Side-chain preferences of a nanobody designed against RNA polymerase subunit sigma-70

Target sequence (sigma-70 from Enterococcaceae, possibly a single domain): MGKRLVQQAMNGDSEALEIVLKENYQQLYKTAYLYVKNEADALDIVQEAIIKILKKLDTLTYPEYFTTWAVRIVIYSSLDFIKKNGKQFSVLEEQVIEPEKQLSREECLDIYDAIARLPKHLQEITILHYFCGKKLKEISEVMHEPLGTTKYKLYEARLKLRNYLEEDDQ

Starting nanobody (VHH) sequence: QWQLVESGGGLVQAGGSLRLSCTASGFTLSDHITGWYRQTAGNEREWVAFIIFRGLLVYADSVKGRFTISRDNAKNTVYLQMNSLKPEDTAVYYCAARNYETSRISWGQGTPVTVSS

Predicted structure:
Amino acid sequence: MGKRLVQQAMNGDSEALEIVLKENYQQLYKTAYLYVKNEADALDIVQEAIIKILKKLDTLTYPEYFTTWAVRIVIYSSLDFIKKNGKQFSVLEEQVIEPEKQLSREECLDIYDAIARLPKHLQEITILHYFCGKKLKEISEVMHEPLGTTKYKLYEARLKLRNYLEEDDQ
Amino acid sequence: QWQLVESGGGLVQAGGSLRLSCTASGFTLSDHITGWYRQTAGNEREWVAFIIFRGLLVYADSVKGRFTISRDNAKNTVYLQMNSLKPEDTAVYYCAARNYETSRISWGQGTPVTVSS
Repeated sequence: MGKRLVQQAMNGDSEALEIVLKENYQQLYKTAYLYVKNEADALDIVQEAIIKILKKLDTLTYPEYFTTWAVRIVIYSSLDFIKKNGKQFSVLEEQVIEPEKQLSREECLDIYDAIARLPKHLQEITILHYFCGKKLKEISEVMHEPLGTTKYKLYEARLKLRNYLEEDDQ
Repeated sequence: QWQLVESGGGLVQAGGSLRLSCTASGFTLSDHITGWYRQTAGNEREWVAFIIFRGLLVYADSVKGRFTISRDNAKNTVYLQMNSLKPEDTAVYYCAARNYETSRISWGQGTPVTVSS
């Protein structure tokens, strides 16, 4: 269905591009909102992302992956927005500096806060899969990695999320 | 020299209607994501409605079904038809245009709207 419209958009058909973006707009907006939890900021991020989509559409290889590709652009734009604004919503560093002191807390029990504590490479796959409903094969193609790698990342993300959400076992 | 000039604001009773206009000079609105923000006293600006491309219309949940955005490219003008107005719609309304090429935002001076109960 949408594959023909995306192919037409990739070939320079501006009417087709408008339809494709209209069909995907709510998903793009919701994705940005997950990161910033603010309507004005999410709108700003989505407008920036749409401009990037316009400029980069000819780099999309397979039209059936448009939605996953576009959502990934929104994810990167959201992370850039957070970094520029100095928000605490950054990915946890691989090097943990105070491992013993991070034990407490029910403060990290909100699912959004738990996702924010994941390493960046696990945040992408978690959001694409669970919040955007993308299949693992589709994700692996867009991320240019083997399906087995994508499956392992999701497994690792589940373990970390479970641990973060169960830290208040006292 | 380029600018955005809003008009059409004023005082209206709750349940009434107003039509805001914003005309661009010095640049072409169809080269921009165009629309409206509003600001109440002591608060940050909040977005209201936008046109992306020719007809991708986006509305804030608080105004859906009551407000309609449109654009007349021949007149280089964007409109906001506001129906079923409520006192909480009282604000200064700002026209905004974001350039597709540069992503820069241009702002109008604002037109005040007051909705009396």

The site was largely helical, with hydrophobic and aromatic target residues (L21, Y25, L43, I50, I51, L54) set among acidic ones (E18, D44, E48). The nanobody's CDR2 lay against target E18, L21, K22, Y25 and I50, its CDR3 met the stretch from D44 to K55, and its framework residue W47 rested on target L43. Residues are numbered sequentially along each chain, without an antibody scheme.

All structures and binding effects were predicted by a model, and experiments might show otherwise. Each variant was made from, and compared with, the best design so far, termed the reference.

(1) The mutation S103→K replaced a CDR3 serine that hydrogen-bonded to target E48. Predicted affinity fell sharply, and the starting design remained the reference. The variant could not be placed on the target with confidence. Although lysine complements glutamate in charge, its length may have been difficult to accommodate here.

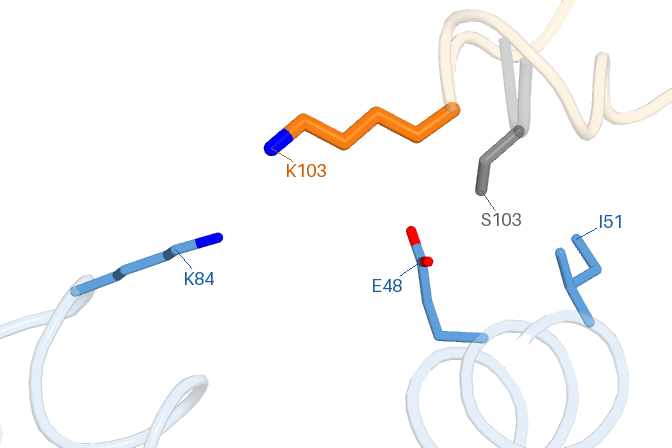
S103→K laid onto the reference pose near target E48, I51 and K84, with the old side chain gray, the new one orange and target residues blue. Only one of the repeated predictions is pictured each time, with dashes for its possible hydrogen bonds; only those that persist from model to model count as bonds in the text.

(2) In CDR2, L56→F altered a leucine that lay against target L21 and K22 and made a backbone hydrogen bond to E18. The variant ranked higher and became the reference. F56 kept those contacts and added packing with target E18 and Y25, while binder F53 lost target I50 and binder R54 lost its backbone bond to E18. The ring's broader coverage may have helped in this particular loop, although the neighbouring shifts left the cause uncertain.

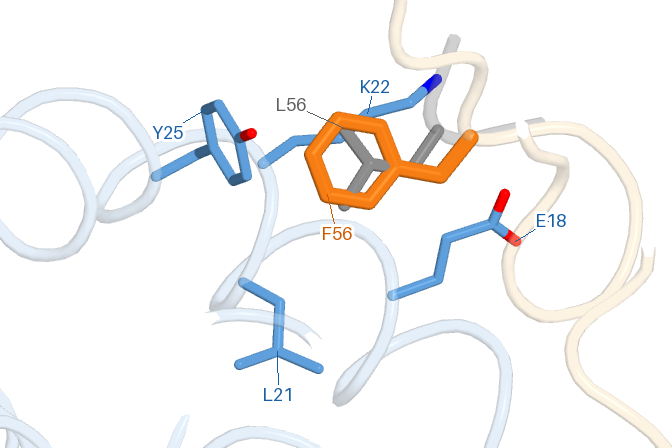
L56→F with target E18, L21, K22 and Y25.

(3) Binder F53, which by then touched target L17, E18, L21 and L54, was changed by F53→L. Predicted affinity rose, and the mutation was carried forward. L53 retained all of these partners except L21. Elsewhere in the binder, Y37 reached target L43, R54 regained its backbone bond to target E18, and S103 lost its bond to target E48. A smaller hydrophobic side chain perhaps let CDR2 settle more comfortably.

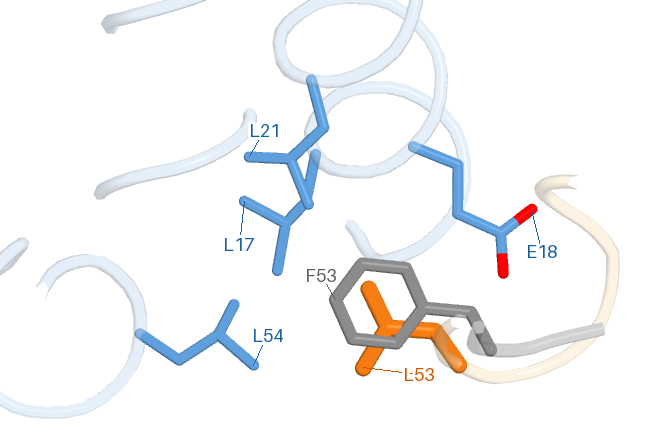
F53→L with target L17, E18, L21 and L54.

(4) S103→Y replaced the CDR3 serine, which now only grazed target E48 and I51. This variant ranked lower and was set aside. The tyrosine pressed against target E48, I51, K52 and K55, and binder Y100 also gained I51. The added contacts did not explain the loss, though fitting a bulky ring beside the helix may have carried a cost.

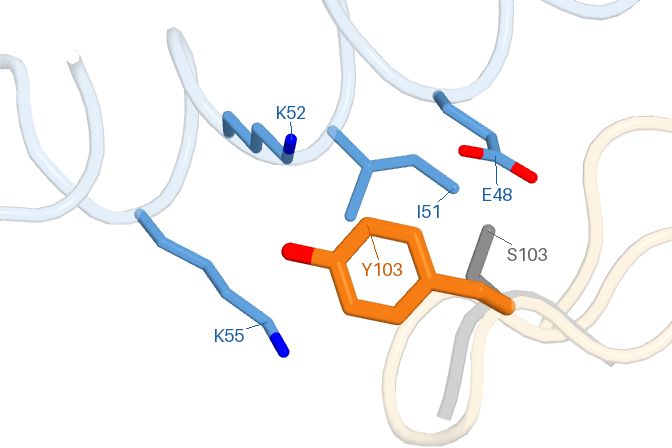
S103→Y with target E48, I51, K52 and K55.

(5) S103→F changed the same serine at the margin of target E48 and I51. Predicted affinity decreased steeply, so serine stayed. F103 contacted target I51, K52 and K55; binder F50 and Y100 gained target Q47 and I51, respectively, and binder Y37 lost target L43. Together with lysine and tyrosine, this suggested a preference for a small residue, with a wholly nonpolar ring perhaps especially ill suited to charged neighbours.

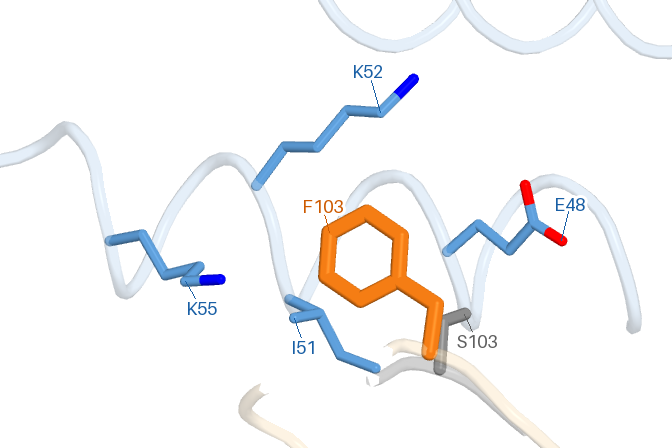
S103→F with target E48, I51, K52 and K55.

(6) I52→L exchanged the CDR2 isoleucine resting on target I50 for its isomer. The variant ranked far lower and was discarded. No reliable binding arrangement emerged. Because the two side chains are alike in size and hydrophobicity, the position of the branch probably mattered, either for packing or for the local backbone.

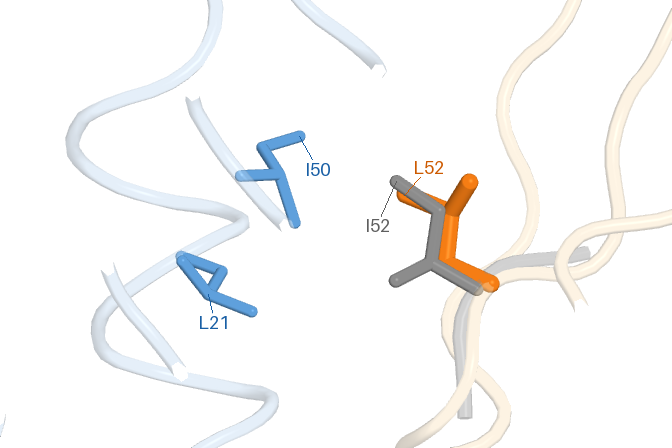
I52→L laid onto the reference pose near target L21 and I50.

(7) R54→P replaced a CDR2 arginine whose contact in the reference was a backbone hydrogen bond to target E18. Predicted affinity increased, making this the new reference. Proline, which lacks an amide hydrogen, only brushed E18. However, binder W47 gained packing and a hydrogen bond with target Y29, and binder F50 met target Q47, while binder Y37 and L53 lost target L43 and L17, respectively. Proline may have constrained the loop in a way that seated the framework better.

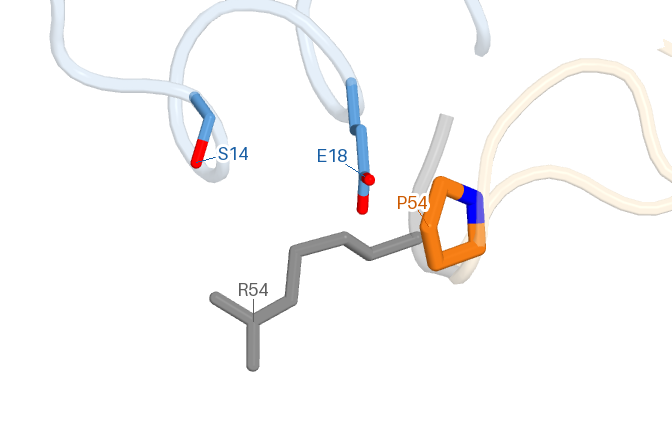
R54→P with target S14 and E18.

(8) G55→H added a side chain to a CDR2 glycine that made backbone hydrogen bonds to target E18 and K22. Predicted affinity was essentially unchanged, and glycine was retained. H55 made the same bonds and nothing further, suggesting that this position contributed mainly through its backbone.

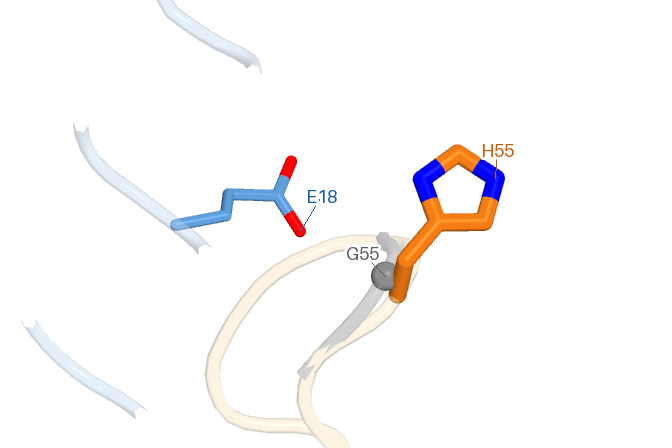
G55→H with target E18.

(9) F56→L restored the starting residue where the binder's phenylalanine lay against target L21, K22 and Y25. The variant ranked higher and was adopted as the reference. Leucine kept the same partners. Binder I52 gained packing with target Q47 and binder P54 with target E18, while G55 lost its bond to target K22. Since the opposite exchange had been favoured earlier, the preferred size probably depended on the intervening mutations at binder positions 53 and 54.

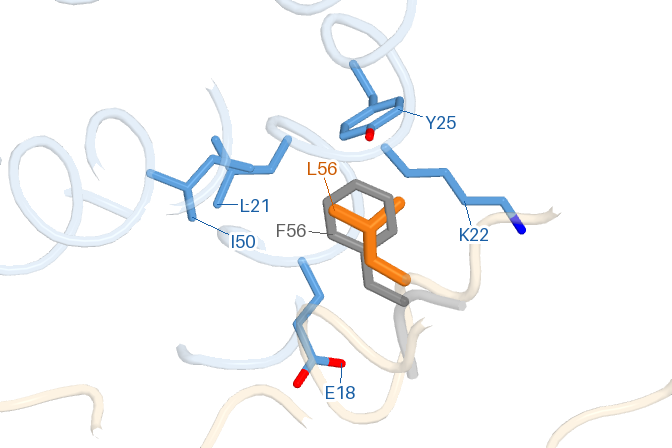
F56→L with target E18, L21, K22, Y25 and I50.

(10) P54→K substituted the binder proline that now rested against target E18. A large fall in predicted affinity followed, and proline was kept. K54 formed a backbone bond to E18 but no salt bridge, and binder L53 regained target L17. Binder W47 lost its contacts with target Y29 and its hydrogen bond to the backbone of target E39. This supported the inference that proline acted indirectly, by positioning the framework.

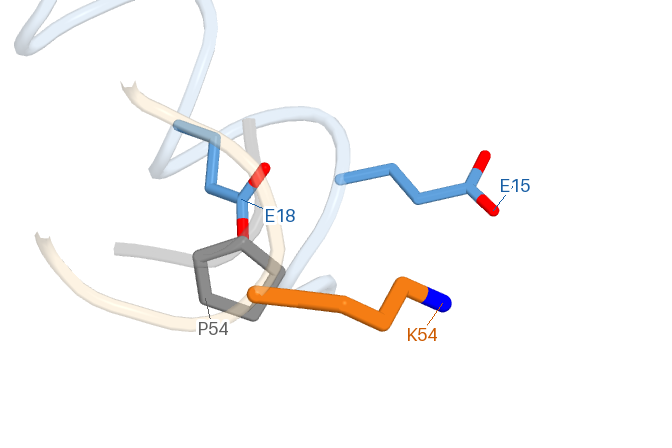
P54→K with target E15 and E18.

(11) In CDR3, N99→G removed a side chain from a residue in only marginal contact with target I51. Predicted affinity decreased, leaving the reference as it was. Glycine was similarly peripheral, so the contacts offered no explanation. Greater loop flexibility was one possible cause.

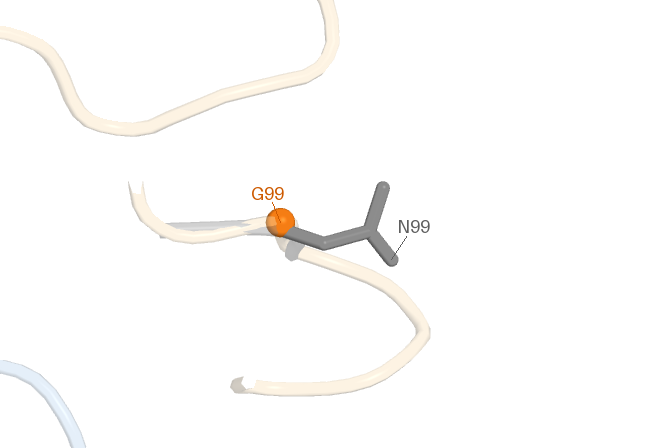
N99→G, with no target residue near enough to be drawn.

(12) R98→L replaced a CDR3 arginine that formed salt bridges with target D44 and E48, hydrogen-bonded to Q47, and lay along Q47 and I51. The variant ranked far below the reference and was dropped. Its position on the target could not be modelled reliably. Leucine offers neither a positive charge nor side-chain hydrogen bonds, which this acidic patch probably required.

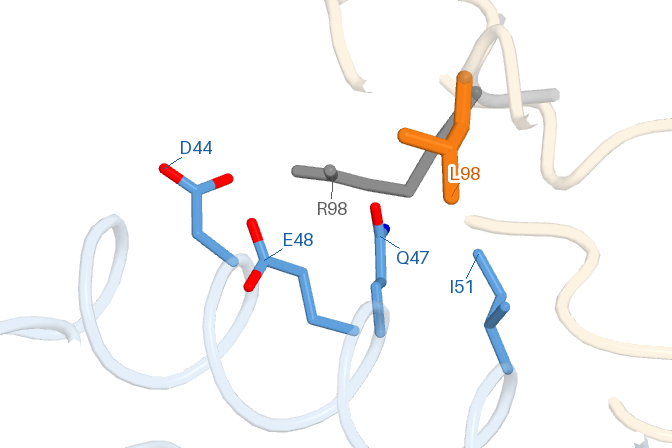
R98→L laid onto the reference pose near target D44, Q47, E48 and I51.

(13) I52→T changed the binder isoleucine now in contact with target Q47 and I50. Predicted affinity fell greatly, and isoleucine remained. The modelled complex was too uncertain for contacts to be assigned. Threonine shares isoleucine's β-branch but is smaller and polar, so the position appeared to need hydrophobic bulk as well as shape.

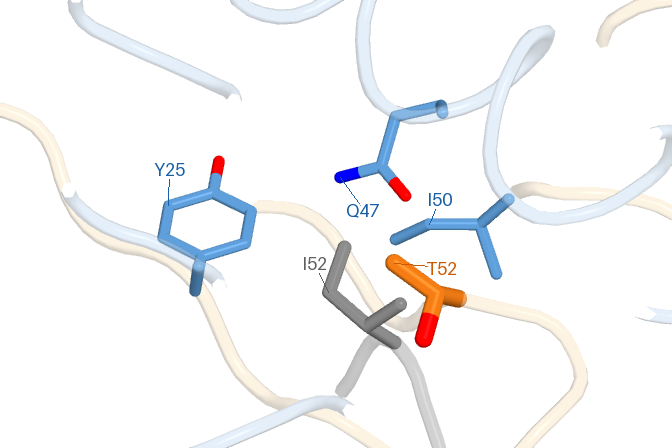
I52→T with target Y25, Q47 and I50.

(14) L56→P replaced the binder leucine nestled against target L21, K22 and Y25. This variant ranked much lower and was not retained. It gave no dependable binding geometry. Proline probably lacked the reach of leucine or phenylalanine and may also have distorted the backbone, in contrast to its apparent benefit at binder position 54.

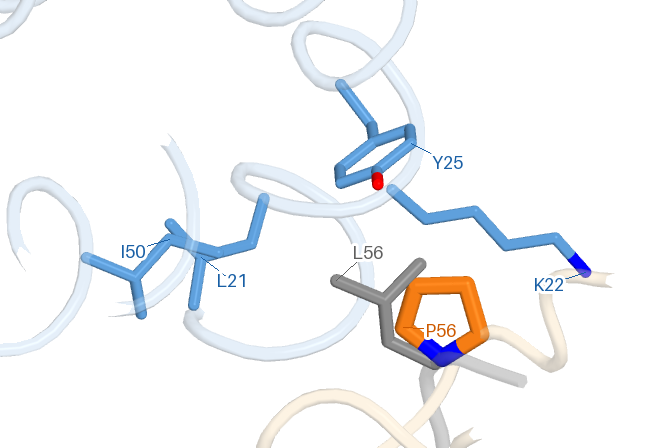
L56→P with target L21, K22, Y25 and I50.

(15) G55→R altered the binder glycine whose backbone bonded to target E18. The variant ranked about level with the reference, which was kept. R55 preserved that bond and added packing and salt bridges with target E15 and E18, while binder L53 gained target L21. The cost of desolvating and ordering the charged side chains may have offset these additions.

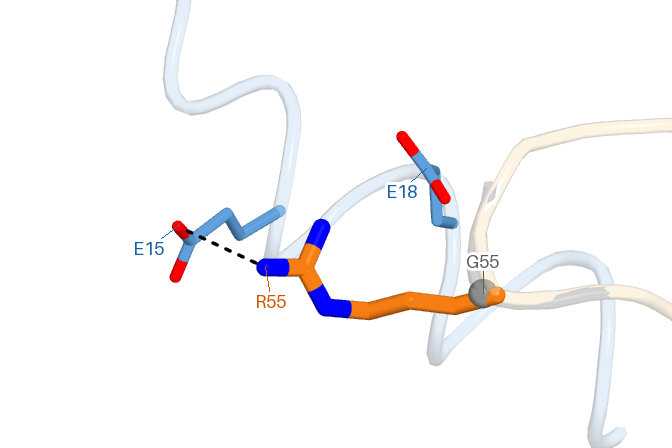
G55→R with target E15 and E18.

The best design overall was variant 9: QWQLVESGGGLVQAGGSLRLSCTASGFTLSDHITGWYRQTAGNEREWVAFIILPGLLVYADSVKGRFTISRDNAKNTVYLQMNSLKPEDTAVYYCAARNYETSRISWGQGTPVTVSS

It differed from the start by F53→L and R54→P, binder position 56 having returned to leucine. It ranked far higher than the starting design, and its interface was predicted with confidence.

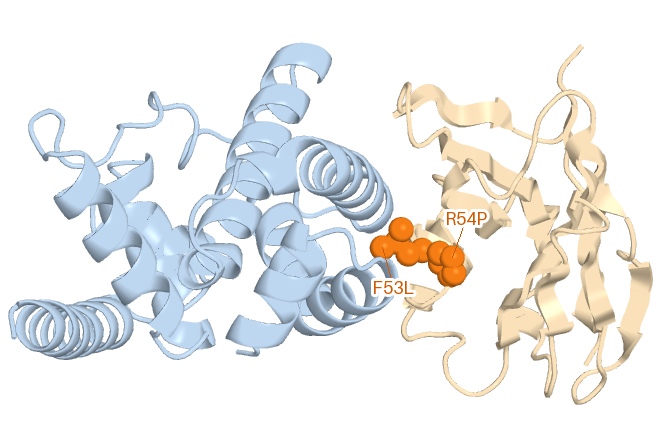
The whole final complex, with the target pale blue, the binder pale orange and the side chains that differ from the start as orange spheres.

Overall, the predictions favoured a binder anchored by R98, whose positive charge met target D44 and E48, and by I52, whose β-branched hydrocarbon fitted against target Q47 and I50. Binder position 56 called for a hydrophobic side chain reaching target L21, K22 and Y25, preferably leucine once L53 and P54 were present. That proline was associated with contact between framework W47 and target Y29. Binder I33, E44, W47, F50, V58, Y100 and E101 also lined the final interface, but their preferences were untested.

The predictions disfavoured long or aromatic side chains at binder position 103, glycine at 99, leucine at 98, leucine or threonine at 52, lysine in place of P54, and proline at 56. Position 55 tolerated histidine and arginine without benefit. On this surface, predicted affinity appeared to depend more on side-chain fit and loop shape than on simply adding contacts or positive charge.